A binder for this site on an archaeal NYN domain-containing protein faces a mixed chemical problem. Helices, strands and loops present aliphatic and aromatic side chains alongside polar groups, which need new hydrogen-bond partners if they are shielded from water. The binder here is a 124-residue nanobody. All structures and binding effects are computational estimates that experiments would have to confirm.

Target sequence: MFPGSTLLENLSRYYIGISYLRKVPSNWFEVIQKIRSSKKDIYILQLINLSSFYSFRQLLFSIYNVLSSFEYGFSRLKNPSNELLLVVSGEDQFSRAVERCGVEVGSEAILVLATKDLKSFYETISDLSQRFGGLLYITPPYLDKSMSKAEKQAIENGALIYL

Starting nanobody: QVQLVESGGGLVQPGGSLRLSCAASGFTVSQYSLAWFRQAPGKEREGVSWLSAVFGTTTYVDSVKDRFTISRHNANNTVYLQMNMLKPEDTAIYYCAANPFILFRRGPEVFQYWGQGTQVTVSS

The two are predicted to dock like this:
């Protein structure tokens, strides 16, 4: 159960987006660490193995749970980006979350970015796109193609609860 | 280069219908969140209709709900706005817009790509 007005306030404090990385490059870790260290307004910057979760709804609930856990002080980790991997994986230890949901070189991944302001969001996306060779897209193919009519309706109804 | 070009505007009597088209180039409409905005004289630009890339769902401002329909045709890389039962209050410049990345936001500030607009005038 989600409090309606509190949910909208939490989401409205951040610019949140997902992108698709078709092929994780060998330098992905150094790129992510450099961008995290160079941009102070990044709240979440995480890569998640595309094959490690089953639906966009699962990912959205995970993002919401991370934001709520830090807002209300019940997060398990100190870093929201790492917490997202924990929540998506369902593991209680970060090392196991990385094993289950972390990216592998050459595989497909979803990038989650949350920033406190719009300028930082677009600067970060631009920097990531340049460093990853322009492989970022908003919608991965399987998420767009796999939804049945009933699933699409259920997701729409659920999104209204969280917006 | 990314471009959005609207067409299909014009003069129509109250109760009439128009279909606006937005031809996209430089990106694939199936991969972006898409929207129509409008701006009446002396007023701020307001959102009219949204099509979520991720969910494939549509949303409308209350004043046009059940009268307007946003859709896309992937083979033609085109976004449409079907406008039925038009009212004088619908008179505005209509803009097509695309948002490549940001979720949960529908305001004009998050849309990175914009068309030039097409005029719709509803007058008896």
């Amino acid at each position: 159960m989600f409090p309606g007005s509190t949910l909208l306030e939490n989401l409205s404090r951040y610019y949140i987006g997902i992108s698709y990385l078709r092929k994780v490059p060998s330098n992905w870790f150094e790129v992510i660490q450099k961008i995290r260290s160079s941009k102070k307004d990044i709240y979440i910057l995480q890569l998640i193995n595309l094959s490690s979760f089953y639906s966009f709804r699962q990912l959205l609930f995970s993002i919401y749970n991370v934001l709520s856990s830090f807002e209300y002080g019940f997060s398990r980790l100190k870093n929201p980006s790492n917490e997202l991997l924990l929540v998506v994986s369902g593991e209680d230890q970060f090392s196991r979350a990385v094993e289950r949901c972390g990216v592998e070189v050459g595989s497909e991944a979803i990038l989650v970015l949350a920033t406190k302001d719009l300028k930082s969001f677009y600067e970060t996306i631009s920097d990531l796109s340049q460093r990853f060779g322009g492989l970022l897209y908003i919608t991965p193919p399987y998420l767009d193609k796999s939804m049945s009519k009933a699933e699409k309706q259920a997701i729409e109804n659920g999104a209204l609860i969280y917006l | 280069q990314v471009q959005l070009v609207e067409s299909g505007g014009g003069l129509v009597q109250p109760g009439g219908s128009l279909r606006l088209s937005c031809a996209a180039s430089g990106f694939t409409v199936s991969q972006y969140s898409l929207a129509w905005f409008r701006q009446a004289p002396g007023k701020e630009r307001e959102g009219v209709s949204w099509l979520s890339a991720v969910f494939g769902t549509t949303t409308y401002v209350d004043s046009v709900k059940d009268r307007f329909t946003i859709s896309r045709h992937n083979a033609n890389n085109t976004v449409y706005l079907q406008m039925n039962m038009l009212k004088p209050e619908d008179t505005a410049i209509y803009y097509c817009a695309a948002n490549p990345f940001i979720l949960f936001r529908r305001g004009p500030e998050v849309f990175q790509y914009w068309g030039q607009g097409t005029q719709v005038t509803v007058s008896s």

Numbering is sequential along each chain and follows no antibody scheme. Mutations are always in the nanobody, and each design is compared with its parent, the best design so far.

## Design 1: P100L and I102L

In the binder's CDR3, Pro100 grazes target Ile138, while Ile102 rests against target Phe121 and Tyr122. Changing both to leucine is predicted to be harmful. No reliable pose emerges. Altered loop geometry may be responsible, but the mutations cannot be separated.

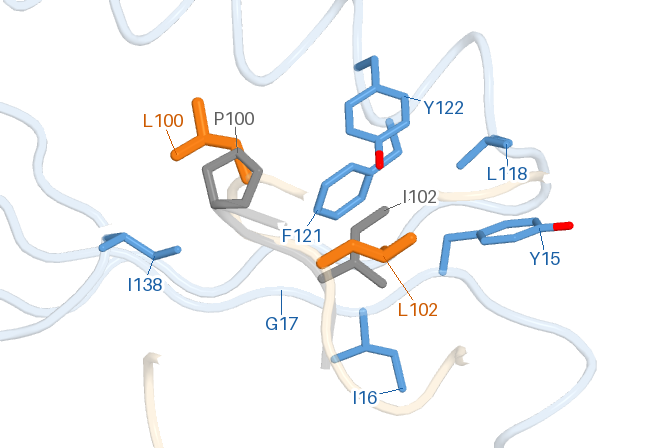
P100L and I102L near target Phe121, Tyr122 and Ile138, with old side chains gray, new ones orange and target residues blue. These views use one predicted model apiece and draw its polar contacts as dashes; the description keeps to bonds found in a majority of the models.

## Design 2: Q31T and L103F

Gln31 in CDR1 lightly contacts target Ile138 and Thr139. Leu103 in CDR3 meets target Ile16 and Ile18, sharing a backbone hydrogen bond with Ile16. Computed binding goes down. Phe103 reaches target Leu118, Phe121 and Tyr122 but loses that bond, and binder Ile102 leaves those aromatic residues as the pose shifts. The larger ring may displace its neighbour, although Q31T could also contribute.

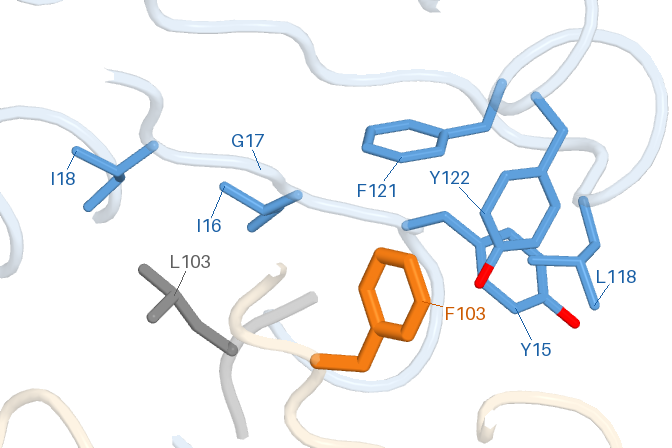
L103F among target Ile16, Ile18, Leu118, Phe121 and Tyr122.

## Design 3: P100I and F104Q

These CDR3 mutations replace Pro100, which skims target Ile138, and Phe104, which sits against target Leu11, Ile16 and Leu60. The design ranks worse. Its placement is uncertain, but a polar amide plausibly suits this aliphatic patch poorly, and losing proline may add a cost.

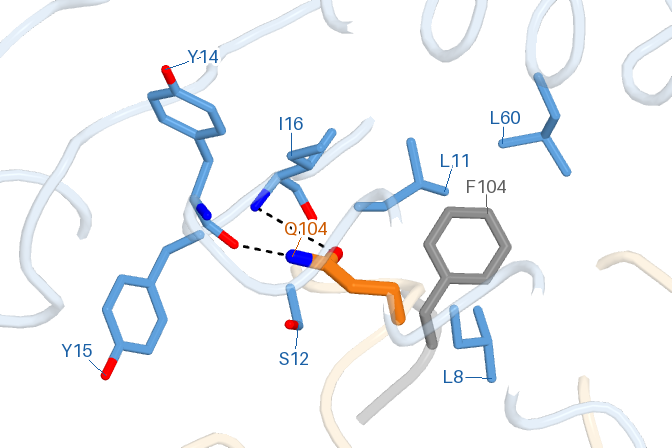
F104Q beside target Leu11, Ile16 and Leu60.

## Design 4: F104L

Phe104 alone becomes leucine, changing the side chain that meets target Leu11, Ile16 and Leu60. Predicted affinity decreases. With no dependable pose, the explanation is tentative: hydrophobicity alone seems insufficient, and the ring's size or flat shape may matter.

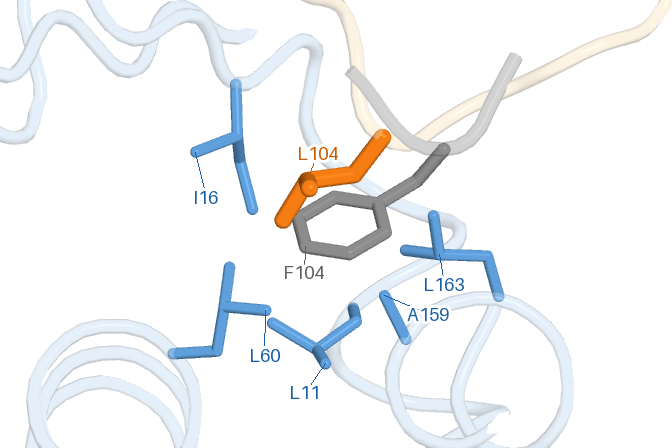
F104L with target Leu11, Ile16, Leu60 and Leu163.

## Design 5: R105I

Arg105 in CDR3 hydrogen-bonds to the target backbone at Ser12 and Tyr14 and lies against Tyr15. Isoleucine here is expected to hurt greatly. The complex cannot be modelled confidently. Isoleucine's side chain is shorter and donates no hydrogen bonds, so it probably removes a polar anchor.

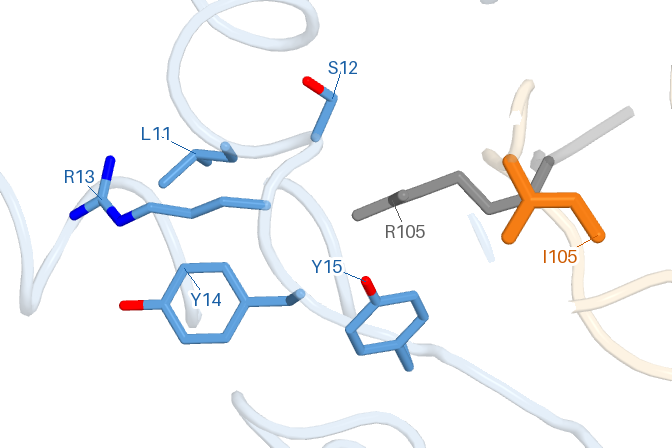
R105I next to target Ser12, Tyr14 and Tyr15.

## Design 6: F55Y and L103A

Phe55 in CDR2 contacts target Leu60, while Leu103 covers target Ile16 and Ile18. With tyrosine and alanine in their places, computed binding goes down sharply. No convincing arrangement is found. Alanine may leave the strand poorly covered, or the added hydroxyl may be awkward to bury.

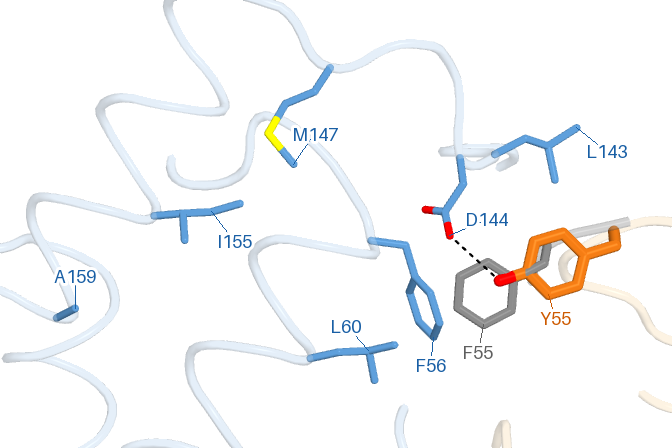
F55Y near target Phe56, Leu60 and Ile155.

## Design 7: N99M

Asn99 in CDR3 makes only marginal contact with target Ile138. Methionine is predicted to be helpful, and this design becomes the parent.

Met99 itself only brushes target Tyr122, but the pose shifts. Binder Gln31 gains contact with target Tyr137 and hydrogen bonds to Ile138 and Thr139, while some contacts disappear, including binder Phe55 with target Leu60. The benefit therefore appears indirect, perhaps arising from how the loops are seated.

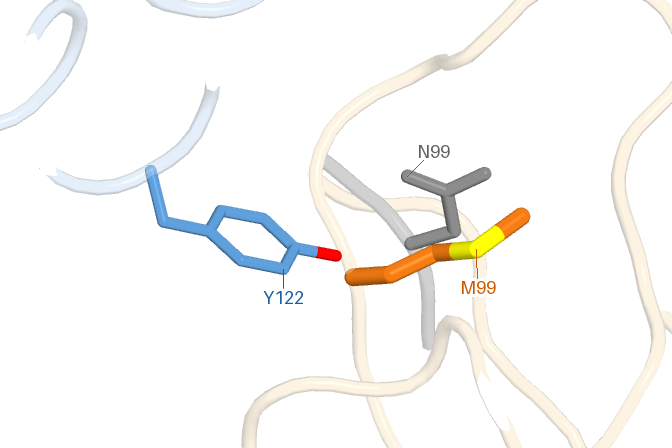
N99M beside target Tyr122.

## Design 8: Y113H

Tyr113, at the end of CDR3, has no persistent target contact. The histidine variant ranks worse. His113 likewise stays off the target, yet binder Phe101 loses contact with target Phe56. Direct contacts do not explain the result, though tyrosine may support the loop's conformation.

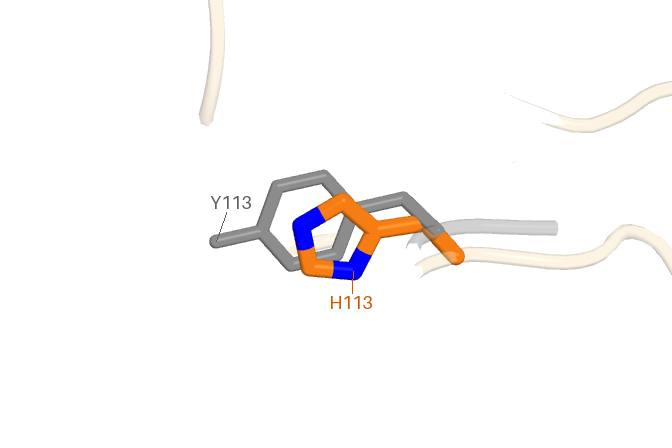
Y113H, with no target residue near enough to draw.

## Design 9: L103R and F111Y

In the parent, Leu103 contacts target Ile16 and Leu60 and keeps its backbone bond to Ile16. Phe111, also in CDR3, grazes target Tyr122. Predicted affinity decreases steeply. No trustworthy pose results. Placing a charge among aliphatic side chains is a likely cause, although F111Y is not tested separately.

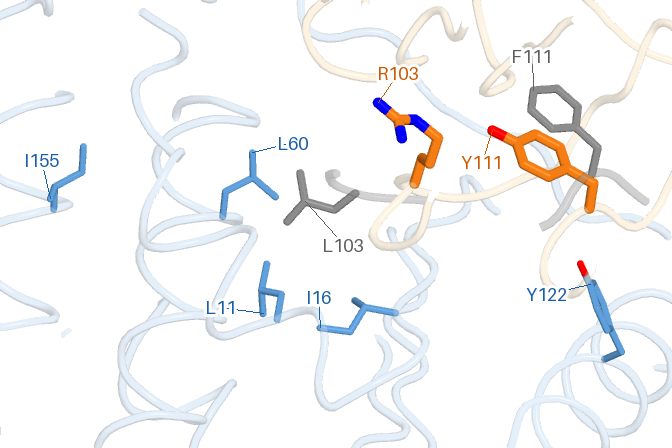
L103R and F111Y with target Ile16, Leu60 and Tyr122.

## Design 10: L103I and F111W

Leu103, against target Ile16 and Leu60, now becomes isoleucine, and Phe111, at the edge of target Tyr122, becomes tryptophan. Computed binding goes up, and both mutations join N99M in the parent.

In a shifted pose, Ile103 trades the Ile16 backbone bond for contact with target Phe121, while Trp111 remains peripheral. Binder Gln31 exchanges its earlier hydrogen bonds for one to target Arg22 and a backbone pairing with Ile138. This rearrangement may explain the gain, which cannot be assigned to either mutation alone.

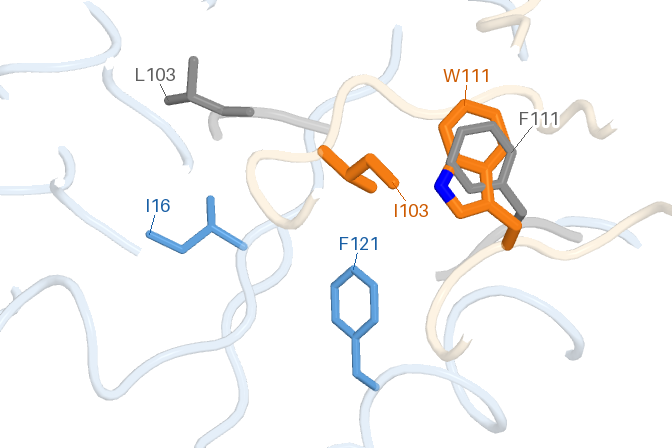
L103I and F111W near target Ile16 and Phe121, with the old binder superimposed on the new pose.

## Design 11: F101L and R105K

Phe101 in CDR3 now lies among target Gly17, Ser19, Leu111, Ile125, Leu128 and Leu136. Arg105 still bonds to the backbone of target Ser12 and Tyr14. The pair is predicted to be very harmful.

Leu101 keeps Gly17, Ser19 and Ile125 but misses the target leucines, and Lys105 bonds to the backbone of Ser12 and Arg13. The pose moves, breaking binder Gln31's bonds to target Arg22 and Ile138. Preserving hydrophobicity and charge apparently does not preserve the fit.

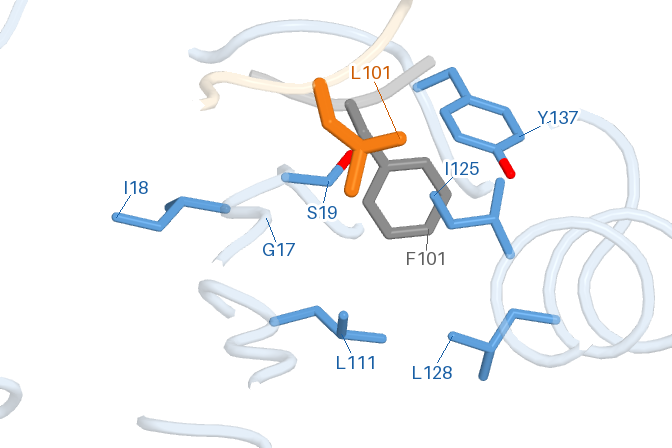
F101L among target Gly17, Ser19, Leu111, Ile125 and Leu128.

## Design 12: F55L and F101L

Leucine replaces both Phe55, now against target Phe56, Lys152, Ile155 and Glu156, and Phe101, which bridges the target's Gly17 strand and Ile125 helix. The design ranks far worse. Its pose is unresolved. Sharing F101L with the previous design suggests that leucine underfills this space, though neither isolates that mutation.

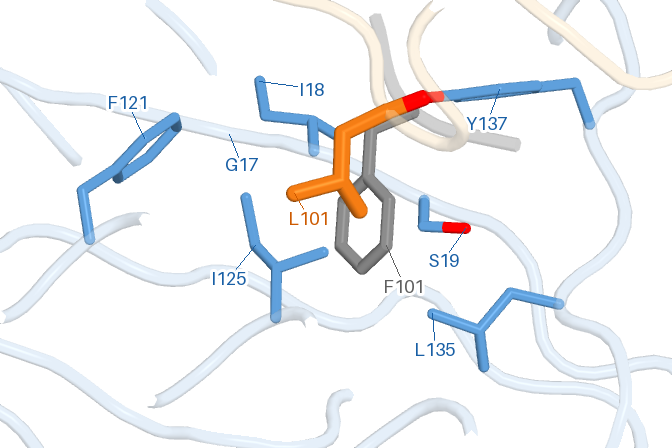
F101L near target Gly17, Ser19, Phe121 and Ile125.

## Design 13: R106Q and V110W

In CDR3, Arg106 contacts target Leu160, and Val110 fits against target Tyr15 and Phe121. These mutations are expected to hurt substantially. New contacts cannot be assigned reliably. Tryptophan may be too bulky for valine's place, and the lost arginine may also matter.

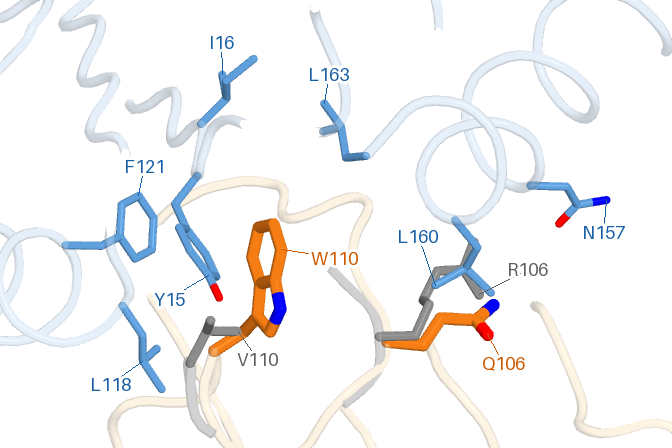
R106Q and V110W near target Tyr15, Phe121 and Leu160, with the variant superimposed on the parent's pose.

## Design 14: P100V

Pro100 now contacts target Leu136, and its backbone hydrogen-bonds to target Ser19. With valine, predicted affinity decreases markedly. Val100 lies against target Phe121 and Tyr122 in an altered pose, and binder Gln31 loses its bonds to Arg22 and Ile138. Proline's constrained backbone probably organizes CDR3, consistent with the earlier leucine and isoleucine variants.

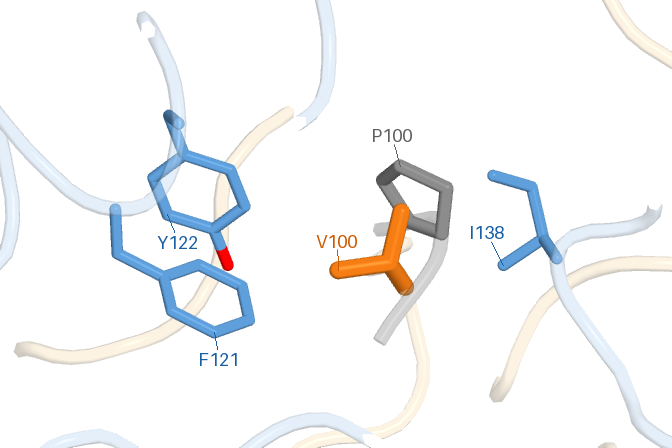
P100V with target Phe121, Tyr122 and Ile138, the old binder overlaid on the new pose.

## Design 15: E109D

Glu109 in CDR3 rests against target Leu118. Shortening it to aspartate is predicted to be harmless but no real improvement, so the parent is kept. Asp109 retains the contact, although binder Thr57 loses a hydrogen bond to target Glu156. The acid's exact length seems unimportant.

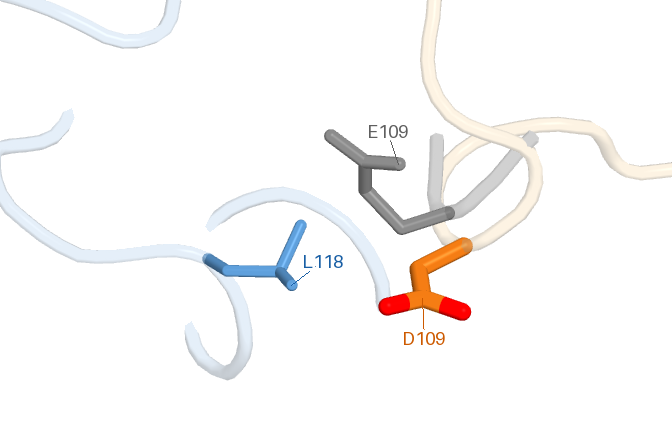
E109D beside target Leu118.

## Design 16: F55G and Q112M

Phe55 contacts target Phe56, Lys152, Ile155 and Glu156, while Gln112 in CDR3 hydrogen-bonds to target Ser129. Computed binding goes up, and both mutations are kept.

Gly55 forms a backbone hydrogen bond with target Pro141, and Met112 lies along target Ile125 and Ser129. Binder Arg105 gains a bond to target Tyr15, while binder Ser52 loses one to Glu156. Glycine may let CDR2 approach more closely, and methionine may better cover the helix, but their contributions are not separated.

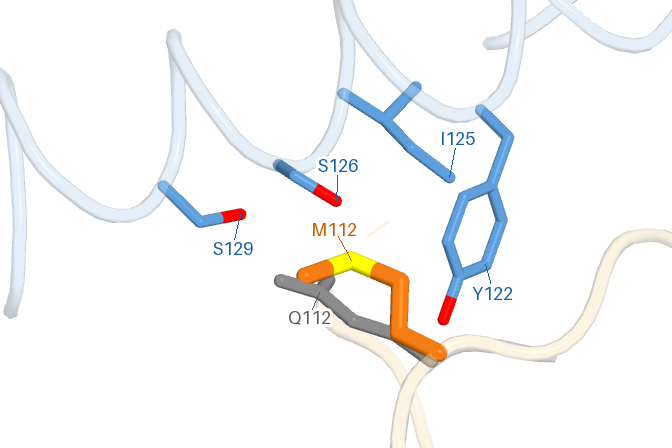
Q112M alongside target Tyr122, Ile125, Ser126 and Ser129.

## The resulting nanobody

Design 16 is the best overall, carrying F55G, N99M, L103I, F111W and Q112M. It ranks far better than the starting nanobody, and its interface is predicted with confidence.

Final sequence: QVQLVESGGGLVQPGGSLRLSCAASGFTVSQYSLAWFRQAPGKEREGVSWLSAVGGTTTYVDSVKDRFTISRHNANNTVYLQMNMLKPEDTAIYYCAAMPFIIFRRGPEVWMYWGQGTQVTVSS

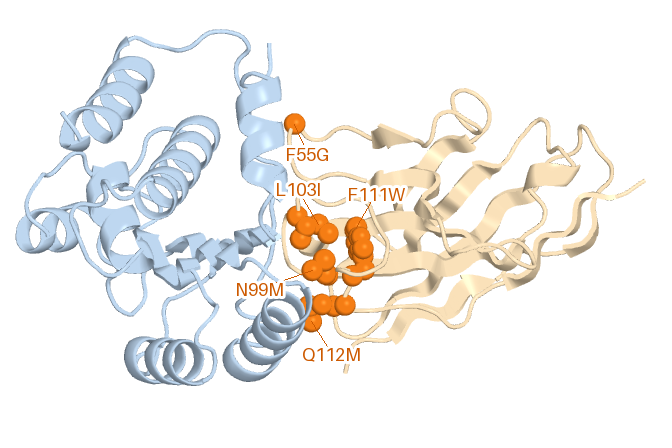
The whole final complex, with the target pale blue, the binder pale orange and side chains that differ from the start as orange spheres.

## What the target favors

The predictions favor a hydrophobic CDR3 of specific shape. That means proline at 100, phenylalanine at 101 toward target Ile125 and Leu128, and phenylalanine at 104 against target Ile16, Ile18 and Leu60. Between them, Ile102 pairs its backbone with target Ile18, and Ile103 meets target Phe121. Polar anchors flank this core: binder Arg105 at target Ser12 and Tyr15, and binder Gln31 at target Arg22 and Ile138.

Methionine is favored at 99, and either acid serves at 109. Paired mutations give less direct support for glycine at 55, a compact valine at 110, tryptophan at 111 and methionine at 112. The predictions argue against replacing Pro100, Arg105 or Tyr113, shrinking Phe104 or, probably, Phe101, and, more tentatively, placing a charged, very small or aromatic side chain at 103.